# Varying a nanobody against ribosomal protein bS16

A phenylalanine on a helix stood out among the aliphatic, polar and charged residues of this binding site. The target was bS16, a protein of the small ribosomal subunit of Rickettsia bellii, and the binder was a 118-residue nanobody.

Target sequence: MAVKIRLARGGAKKRPFYRVVVANATAPRDGDFLEKVGTYNPMLAKDSNERVVLKADRVEYWLKSGAKPTDRVARFIEQAGIALPEKVKKEMEVKLKNRKAKPSKKEAKEA

Starting nanobody: EVQLVESGGGLVQPGGSLTLSCAASGSISGFINTAWYRQAPGKKRELVAGILSHGSTSYADSVKGRFTISRDNAKNSVYLQMNSLRAEDTAVYYCAVITSINRGPSHWGQGTLVTVSS

A model of the two together, with the target as the first chain:
């Protein structure tokens, strides 16, 4: 059973707010999840301490349990100074090389 | 303006121990994270360990069980206890602070060299 750490959209229309959640890979993006481990509020200033919030001990627990963060969540984890498993870091390196030739996964979904 | 000064690096035999210190010129209790990074010759700088403002810690897989990060708010200092050192731990070790997760590390120390050699 594959478990992911990903963004789940919440908030009101025109006021997007995201939960950082641990969920089964087969679950709908904005559906049921196993645990909320943070928030992402893009309406806040880029240097705001509340723009991205992570529960570091819970994120580390799920990473040790084999949960796979999506690209955006993995970047937040690194930016927070929380260590990623070596396997995840290597996968991100490959994806970054591929992004030079293709739009981001978010942009591709929106197309 | 925060300044960070690392100390405690040196030459040590495999299996040995060292304690690195990172002293801050201002309070570190308000930072989101204080973390140790390292850069070996010819390699990219990598995260080693971090300690968040409310005390949660994280460690790279390569150092888990061997390294321990800690913080002393009264001394405005963060420490890295390194045990069971190996040749691959040879690197310049940097202390950094993170004031915003969105922006990542914002201030770095000058670095302290750790050499693990027979």
């Amino acid at each position: 059973m594959a478990v992911k750490i990903r963004l789940a959209r919440g908030g009101a229309k025109k006021r997007p707010f995201y939960r950082v959640v641990v969920a089964n890979a087969t679950a709908p993006r904005d559906g049921d999840f196993l645990e909320k481990v943070g928030t992402y509020n893009p309406m806040l200033a880029k240097d705001s301490n509340e723009r991205v919030v992570l529960k570091a001990d819970r994120v580390e627990y799920w990473l040790k349990s084999g949960a796979k963060p999506t690209d955006r969540v993995a970047r937040f984890i690194e930016q927070a100074g929380i260590a990623l498993p070596e396997k995840v870091k290597k996968e991100m390196e490959v994806k970054l090389k591929n992004r030079k030739a293709k739009p981001s996964k978010k942009e591709a979904k929106e197309a | 303006e925060v300044q960070l000064v690392e100390s405690g690096g040196g030459l040590v035999q495999p299996g040995g121990s060292l304690t690195l210190s990172c002293a801050a010129s201002g309070s570190i209790s308000g930072f989101i994270n204080t973390a140790w990074y390292r850069q070996a010759p010819g390699k990219k700088r990598e995260l080693v360990a971090g300690i968040l403002s409310h005390g949660s810690t994280s460690y790279a897989d390569s150092v888990k069980g061997r390294f321990t990060i800690s913080r002393d708010n009264a001394k405005n200092s963060v420490y890295l206890q390194m045990n069971s050192l190996r040749a691959e731990d040879t690197a310049v070790y940097y202390c950094a602070v993170i004031t915003s997760i969105n922006r990542g590390p914002s201030h770095w120390g000058q670095g302290t060299l750790v050499t693990v050699s027979s």

All structures were computed, so every effect on binding is a prediction, not a measurement. Residues are numbered sequentially along each chain, without an antibody numbering scheme. Each round made one change to the reference, the best design up to that point, and was judged against it.

## Round 1: I101→H

I101→H, in the binder's CDR3 loop, gave a probable loss in predicted binding. Isoleucine had rested against target V52, V53, Q79, A80 and the helical phenylalanine, F76. Histidine gave up F76 and Q79, and binder N102 stopped packing against target R51. A flat, polar ring may have suited this largely hydrophobic patch less well, and isoleucine stayed.

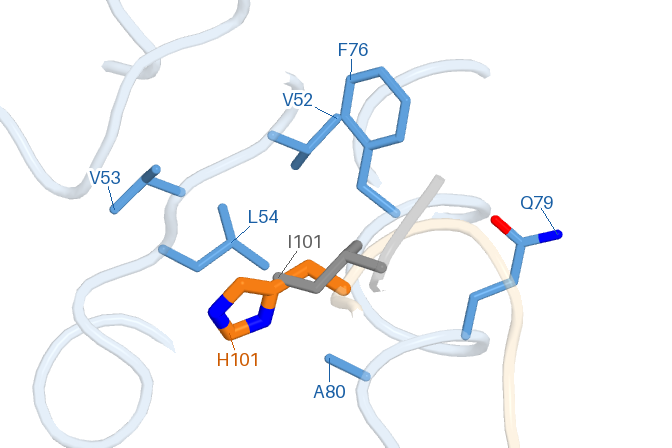
I101→H, with the old side chain gray, the new one orange, and target V52, V53, L54, F76, Q79 and A80 blue. The close-ups each come from a single predicted structure, whose polar contacts are dashed; the text goes by what most predictions agree on, which may be fewer bonds.

## Round 2: G50→V

G50→V, in CDR2, brought a large predicted loss. Glycine had only grazed target G81, and the valine variant could not be placed reliably on the target. Since glycine has no side chain, one plausible reading is that there was no room for a branched one.

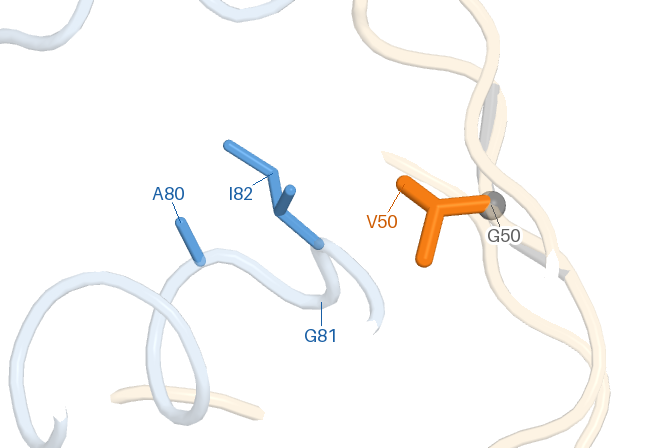
G50→V laid onto the reference pose, beside target A80, G81 and I82.

## Round 3: P105→D

A large predicted loss also followed P105→D in CDR3. Proline had made marginal contact with target Q79, while aspartate left the complex without a trustworthy model. So little contact does not explain the result, though proline's rigid ring may have helped shape the loop.

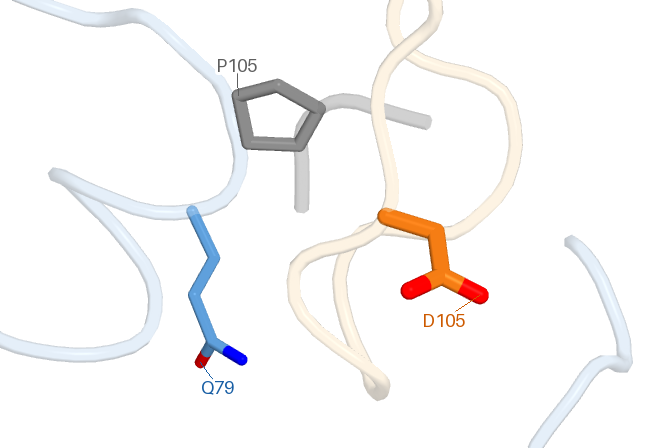
P105→D laid onto the reference pose, near target Q79.

## Round 4: N102→H

N102→H, in CDR3, produced a predicted gain and entered the reference. Like asparagine, histidine lay against target R51, hydrogen-bonded to it, and bonded through its own backbone to target Q79. It exchanged a hydrogen bond to the backbone of target K46 for packing against that residue, which binder R103 now touched too. The ring probably offered more surface to these long side chains while remaining able to form polar contacts.

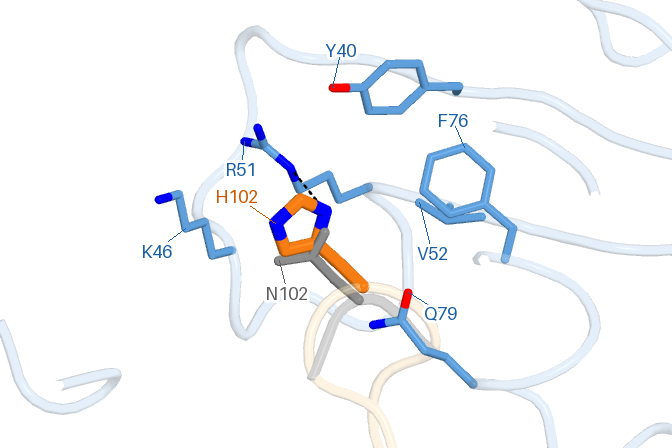
N102→H among target Y40, K46, R51, V52, F76 and Q79.

## Round 5: S100→A

S100→A, in CDR3, was set aside after a predicted loss. Serine had hydrogen-bonded to the backbone of target K46 and leaned on D47, whereas alanine merely brushed S48 and N49. Binder I101 picked up contact with target Q79, but binder H102 lost its bond to R51. The serine hydroxyl seemed to help anchor CDR3 to this target loop.

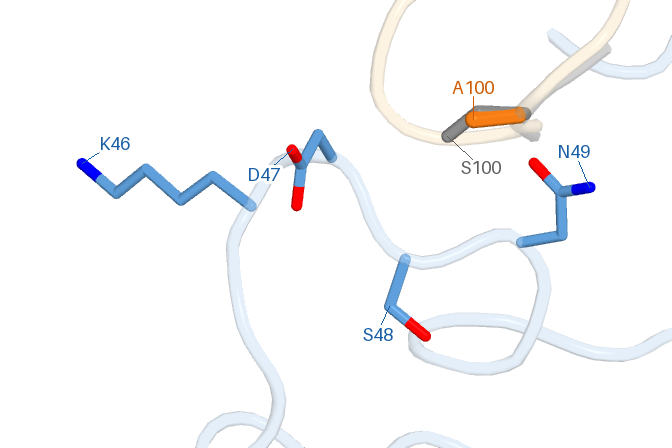
S100→A beside target K46, D47, S48 and N49.

## Round 6: N33→Y

With N33→Y, in CDR1, the predicted loss was large. Asparagine had formed a hydrogen bond to the backbone of target A80, and no dependable arrangement emerged for tyrosine. Its ring was perhaps too bulky for a place where a short amide reached the target's main chain.

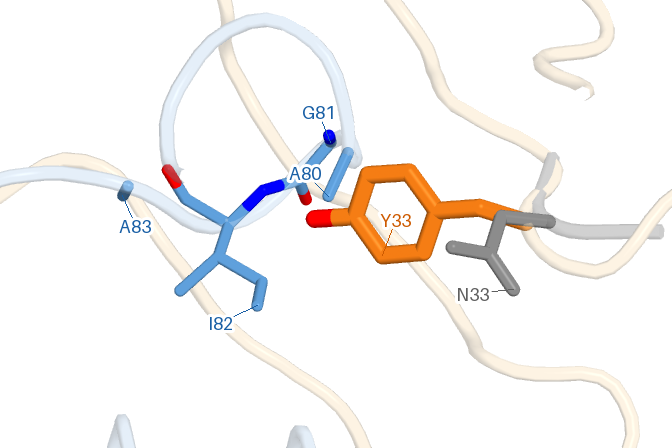
N33→Y laid onto the reference pose, with target A80, G81, I82 and A83.

## Round 7: L52→F

L52→F, in CDR2, yielded a predicted gain and was carried forward alongside H102. Both side chains sat against target A56 and I82, and binder I32 gained contact with target N49. With its partners unchanged, phenylalanine may simply have covered the same hydrophobic surface more fully.

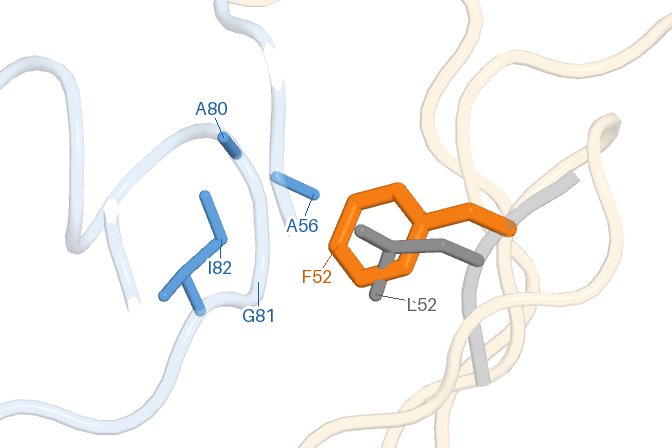
L52→F with target A56, A80, G81 and I82.

## Round 8: Y59→K

Y59→K, in CDR2, left predicted binding essentially unchanged, and the reference kept tyrosine. Both residues only skimmed target E60 and A83. Lysine can pair with glutamate, but no salt bridge appeared at this peripheral position.

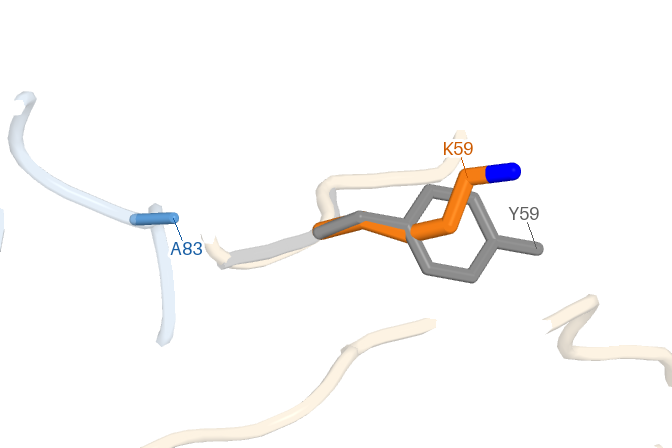
Y59→K near target A83.

## Round 9: S100→R

S100→R led to a predicted loss. Arginine spread across target D47, S48 and N49 but lacked serine's hydrogen bond to the K46 backbone. Binder H102 bonded to that backbone instead and lost its bond to target R51, while binder I32 parted from N49. As with alanine, removing the hydroxyl apparently disturbed a local network, and broader contact did not compensate.

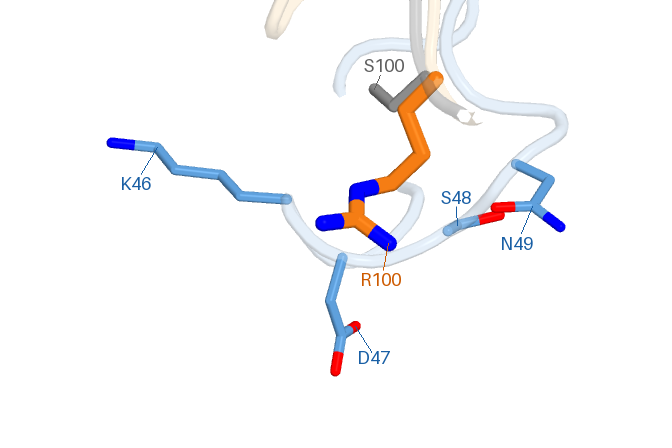
S100→R alongside target K46, D47, S48 and N49.

## Round 10: S56→T

S56→T, in CDR2, made no appreciable difference to the prediction and was not kept. Threonine settled against target A56 and D57, which serine had scarcely reached. The extra methyl group added contact, but seemingly of little value.

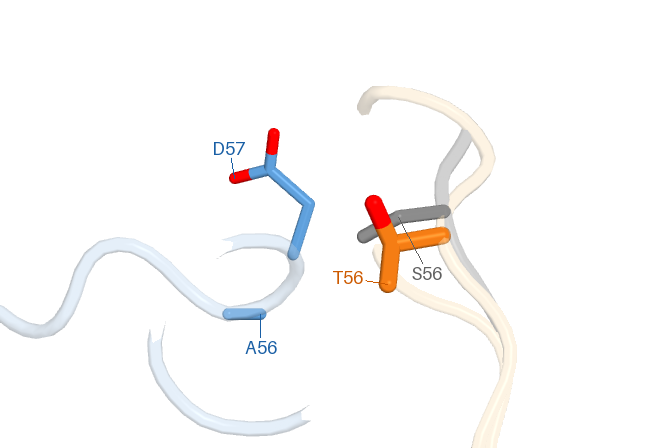
S56→T next to target A56 and D57.

## Round 11: I101→V

The conservative change I101→V resulted in a predicted loss. In this reference, isoleucine spanned target V52, V53 and L54 on a strand and F76, Q79 and A80 on a helix. Valine held the helix contacts and V52 but let go of V53 and L54. One carbon smaller, it was probably too short to fill the space between the two.

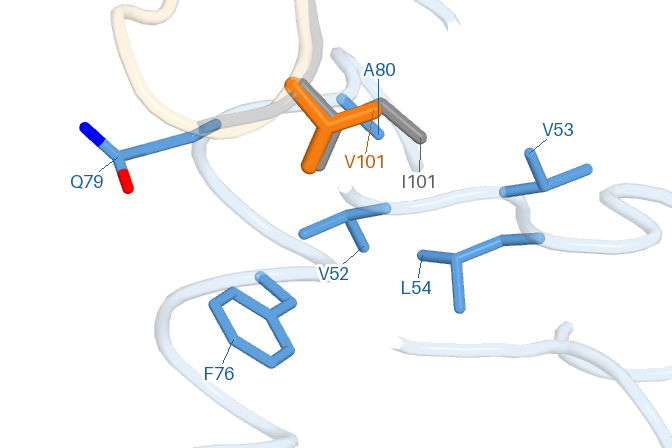
I101→V amid target V52, V53, L54, F76, Q79 and A80.

## Round 12: S58→R

S58→R, in CDR2, incurred a large predicted loss. Serine had hydrogen-bonded to the backbone of target A83, whereas the arginine variant's placement was too uncertain to interpret. A long, charged side chain likely could not fit where a small hydroxyl had approached so closely.

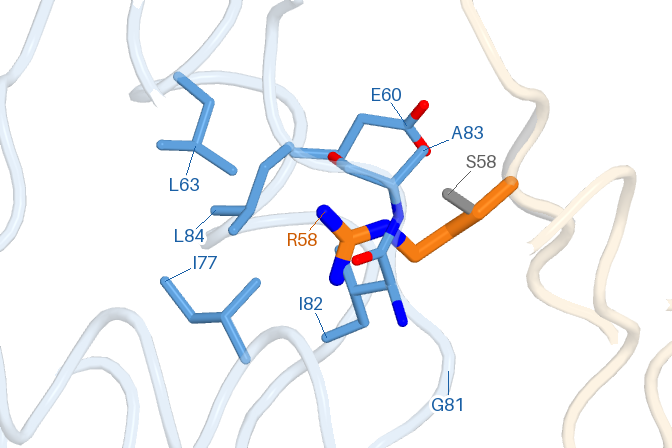
S58→R laid onto the reference pose, near target E60, L63, I77, G81, I82, A83 and L84.

## Round 13: I101→Q

For I101→Q, the prediction was a large loss. Glutamine retained target V52, V53, L54 and A80 and added a hydrogen bond to the L54 backbone, but left F76 and Q79. Binder I32 and I98 lost their respective contacts with target N49 and A80, and binder S100 lost its bond to K46. One new polar bond apparently could not offset a poorer hydrophobic fit and the disruption around it.

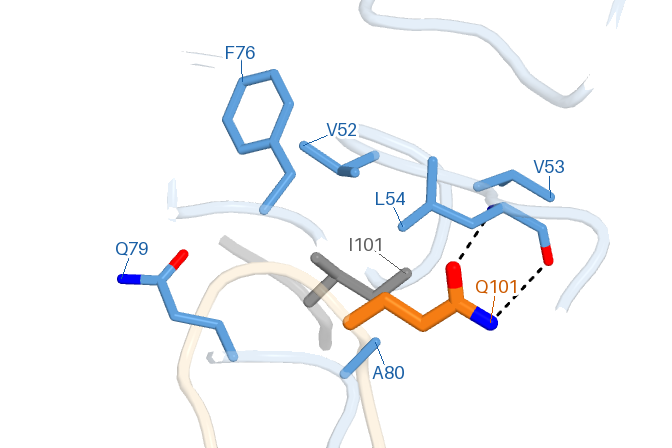
I101→Q with target V52, V53, L54, F76, Q79 and A80.

## Round 14: I101→M

I101→M likewise caused a large predicted loss. Methionine kept the target strand and A80 but missed F76 and Q79. Binder S100 came away from target K46 and D47, and binder I32 from N49. New contacts did not rescue the design, including a salt bridge from binder E46 to target K89 and packing of binder H102 against V52. Hydrophobicity alone therefore seemed insufficient, suggesting that isoleucine's branched shape mattered.

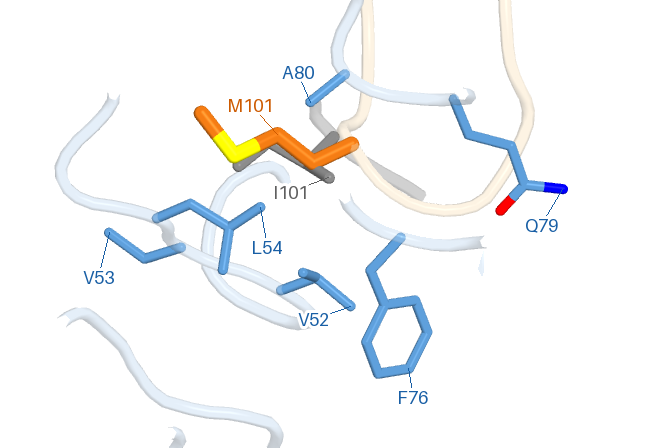
I101→M among target V52, V53, L54, F76, Q79 and A80.

## Round 15: T99→F

T99→F, in CDR3, gave a predicted gain and joined F52 and H102 in the reference. Threonine had hardly met target N49, while phenylalanine lay against it and binder I32 withdrew from it. An aromatic ring can pack well against a flat amide, which may explain why a nonpolar residue suited this polar loop.

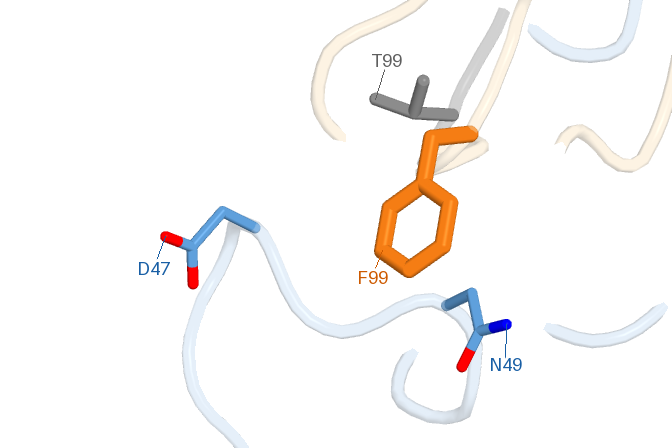
T99→F beside target D47 and N49.

## Round 16: S56→R

S56→R came out as a predicted loss, so serine remained. In place of serine's glancing contact with target A56 and D57, arginine pressed against D57 and formed a salt bridge with E60. These contacts do not explain the loss, although ordering and desolvating arginine may have cost more than the bridge returned.

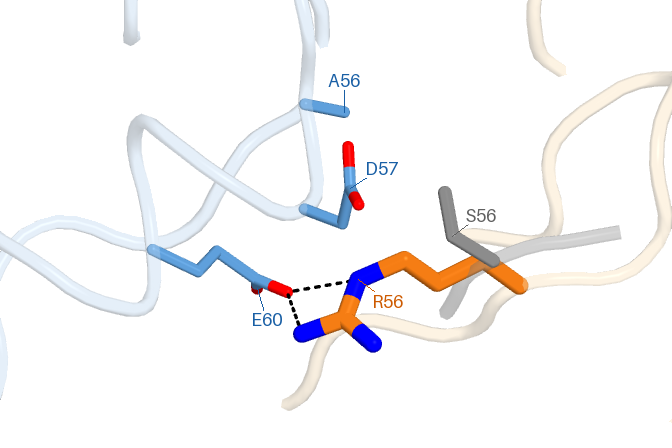
S56→R near target A56, D57 and E60.

## The resulting design: L52→F + T99→F + N102→H

The best design of the series carried L52→F + T99→F + N102→H. It showed a large predicted gain over the start, and its interface was modelled with confidence.

Final nanobody: EVQLVESGGGLVQPGGSLTLSCAASGSISGFINTAWYRQAPGKKRELVAGIFSHGSTSYADSVKGRFTISRDNAKNSVYLQMNSLRAEDTAVYYCAVIFSIHRGPSHWGQGTLVTVSS

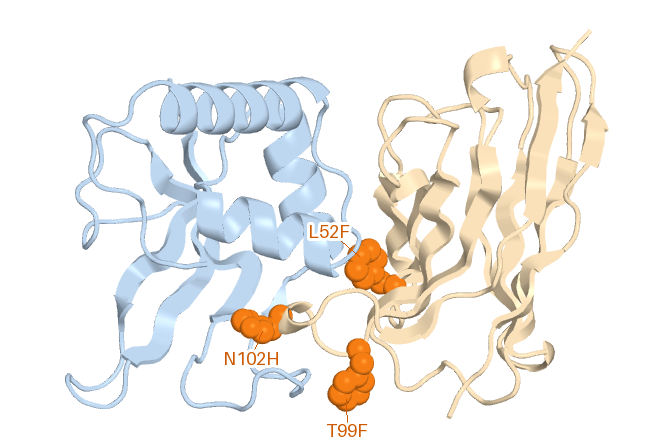
The whole final complex, with the target pale blue, the binder pale orange, and the side chains from L52→F + T99→F + N102→H as orange spheres.

## What this target wanted from a binder

The predictions favored isoleucine at binder position 101, bridging the target's V52–L54 strand and the helix bearing F76, Q79 and A80. Shorter, unbranched and polar replacements all ranked lower, though less certainly for histidine. Rings were preferred at three other binder positions: phenylalanine at 52 against target A56 and I82, phenylalanine at 99 against N49, and histidine at 102 against K46 and R51.

Where the binder hydrogen-bonded to the target's backbone, the models favored keeping the small polar residues N33, S58 and S100. Binder L47, D61, I98 and R103 also formed part of the interface, but were never varied.

The changes to avoid, by these predictions, were added bulk at binder 33, 50 or 58, removal of the hydroxyl at 100, and aspartate in place of P105. Positive charge near target E60 brought no predicted gain from binder 56 or 59, even when a salt bridge formed.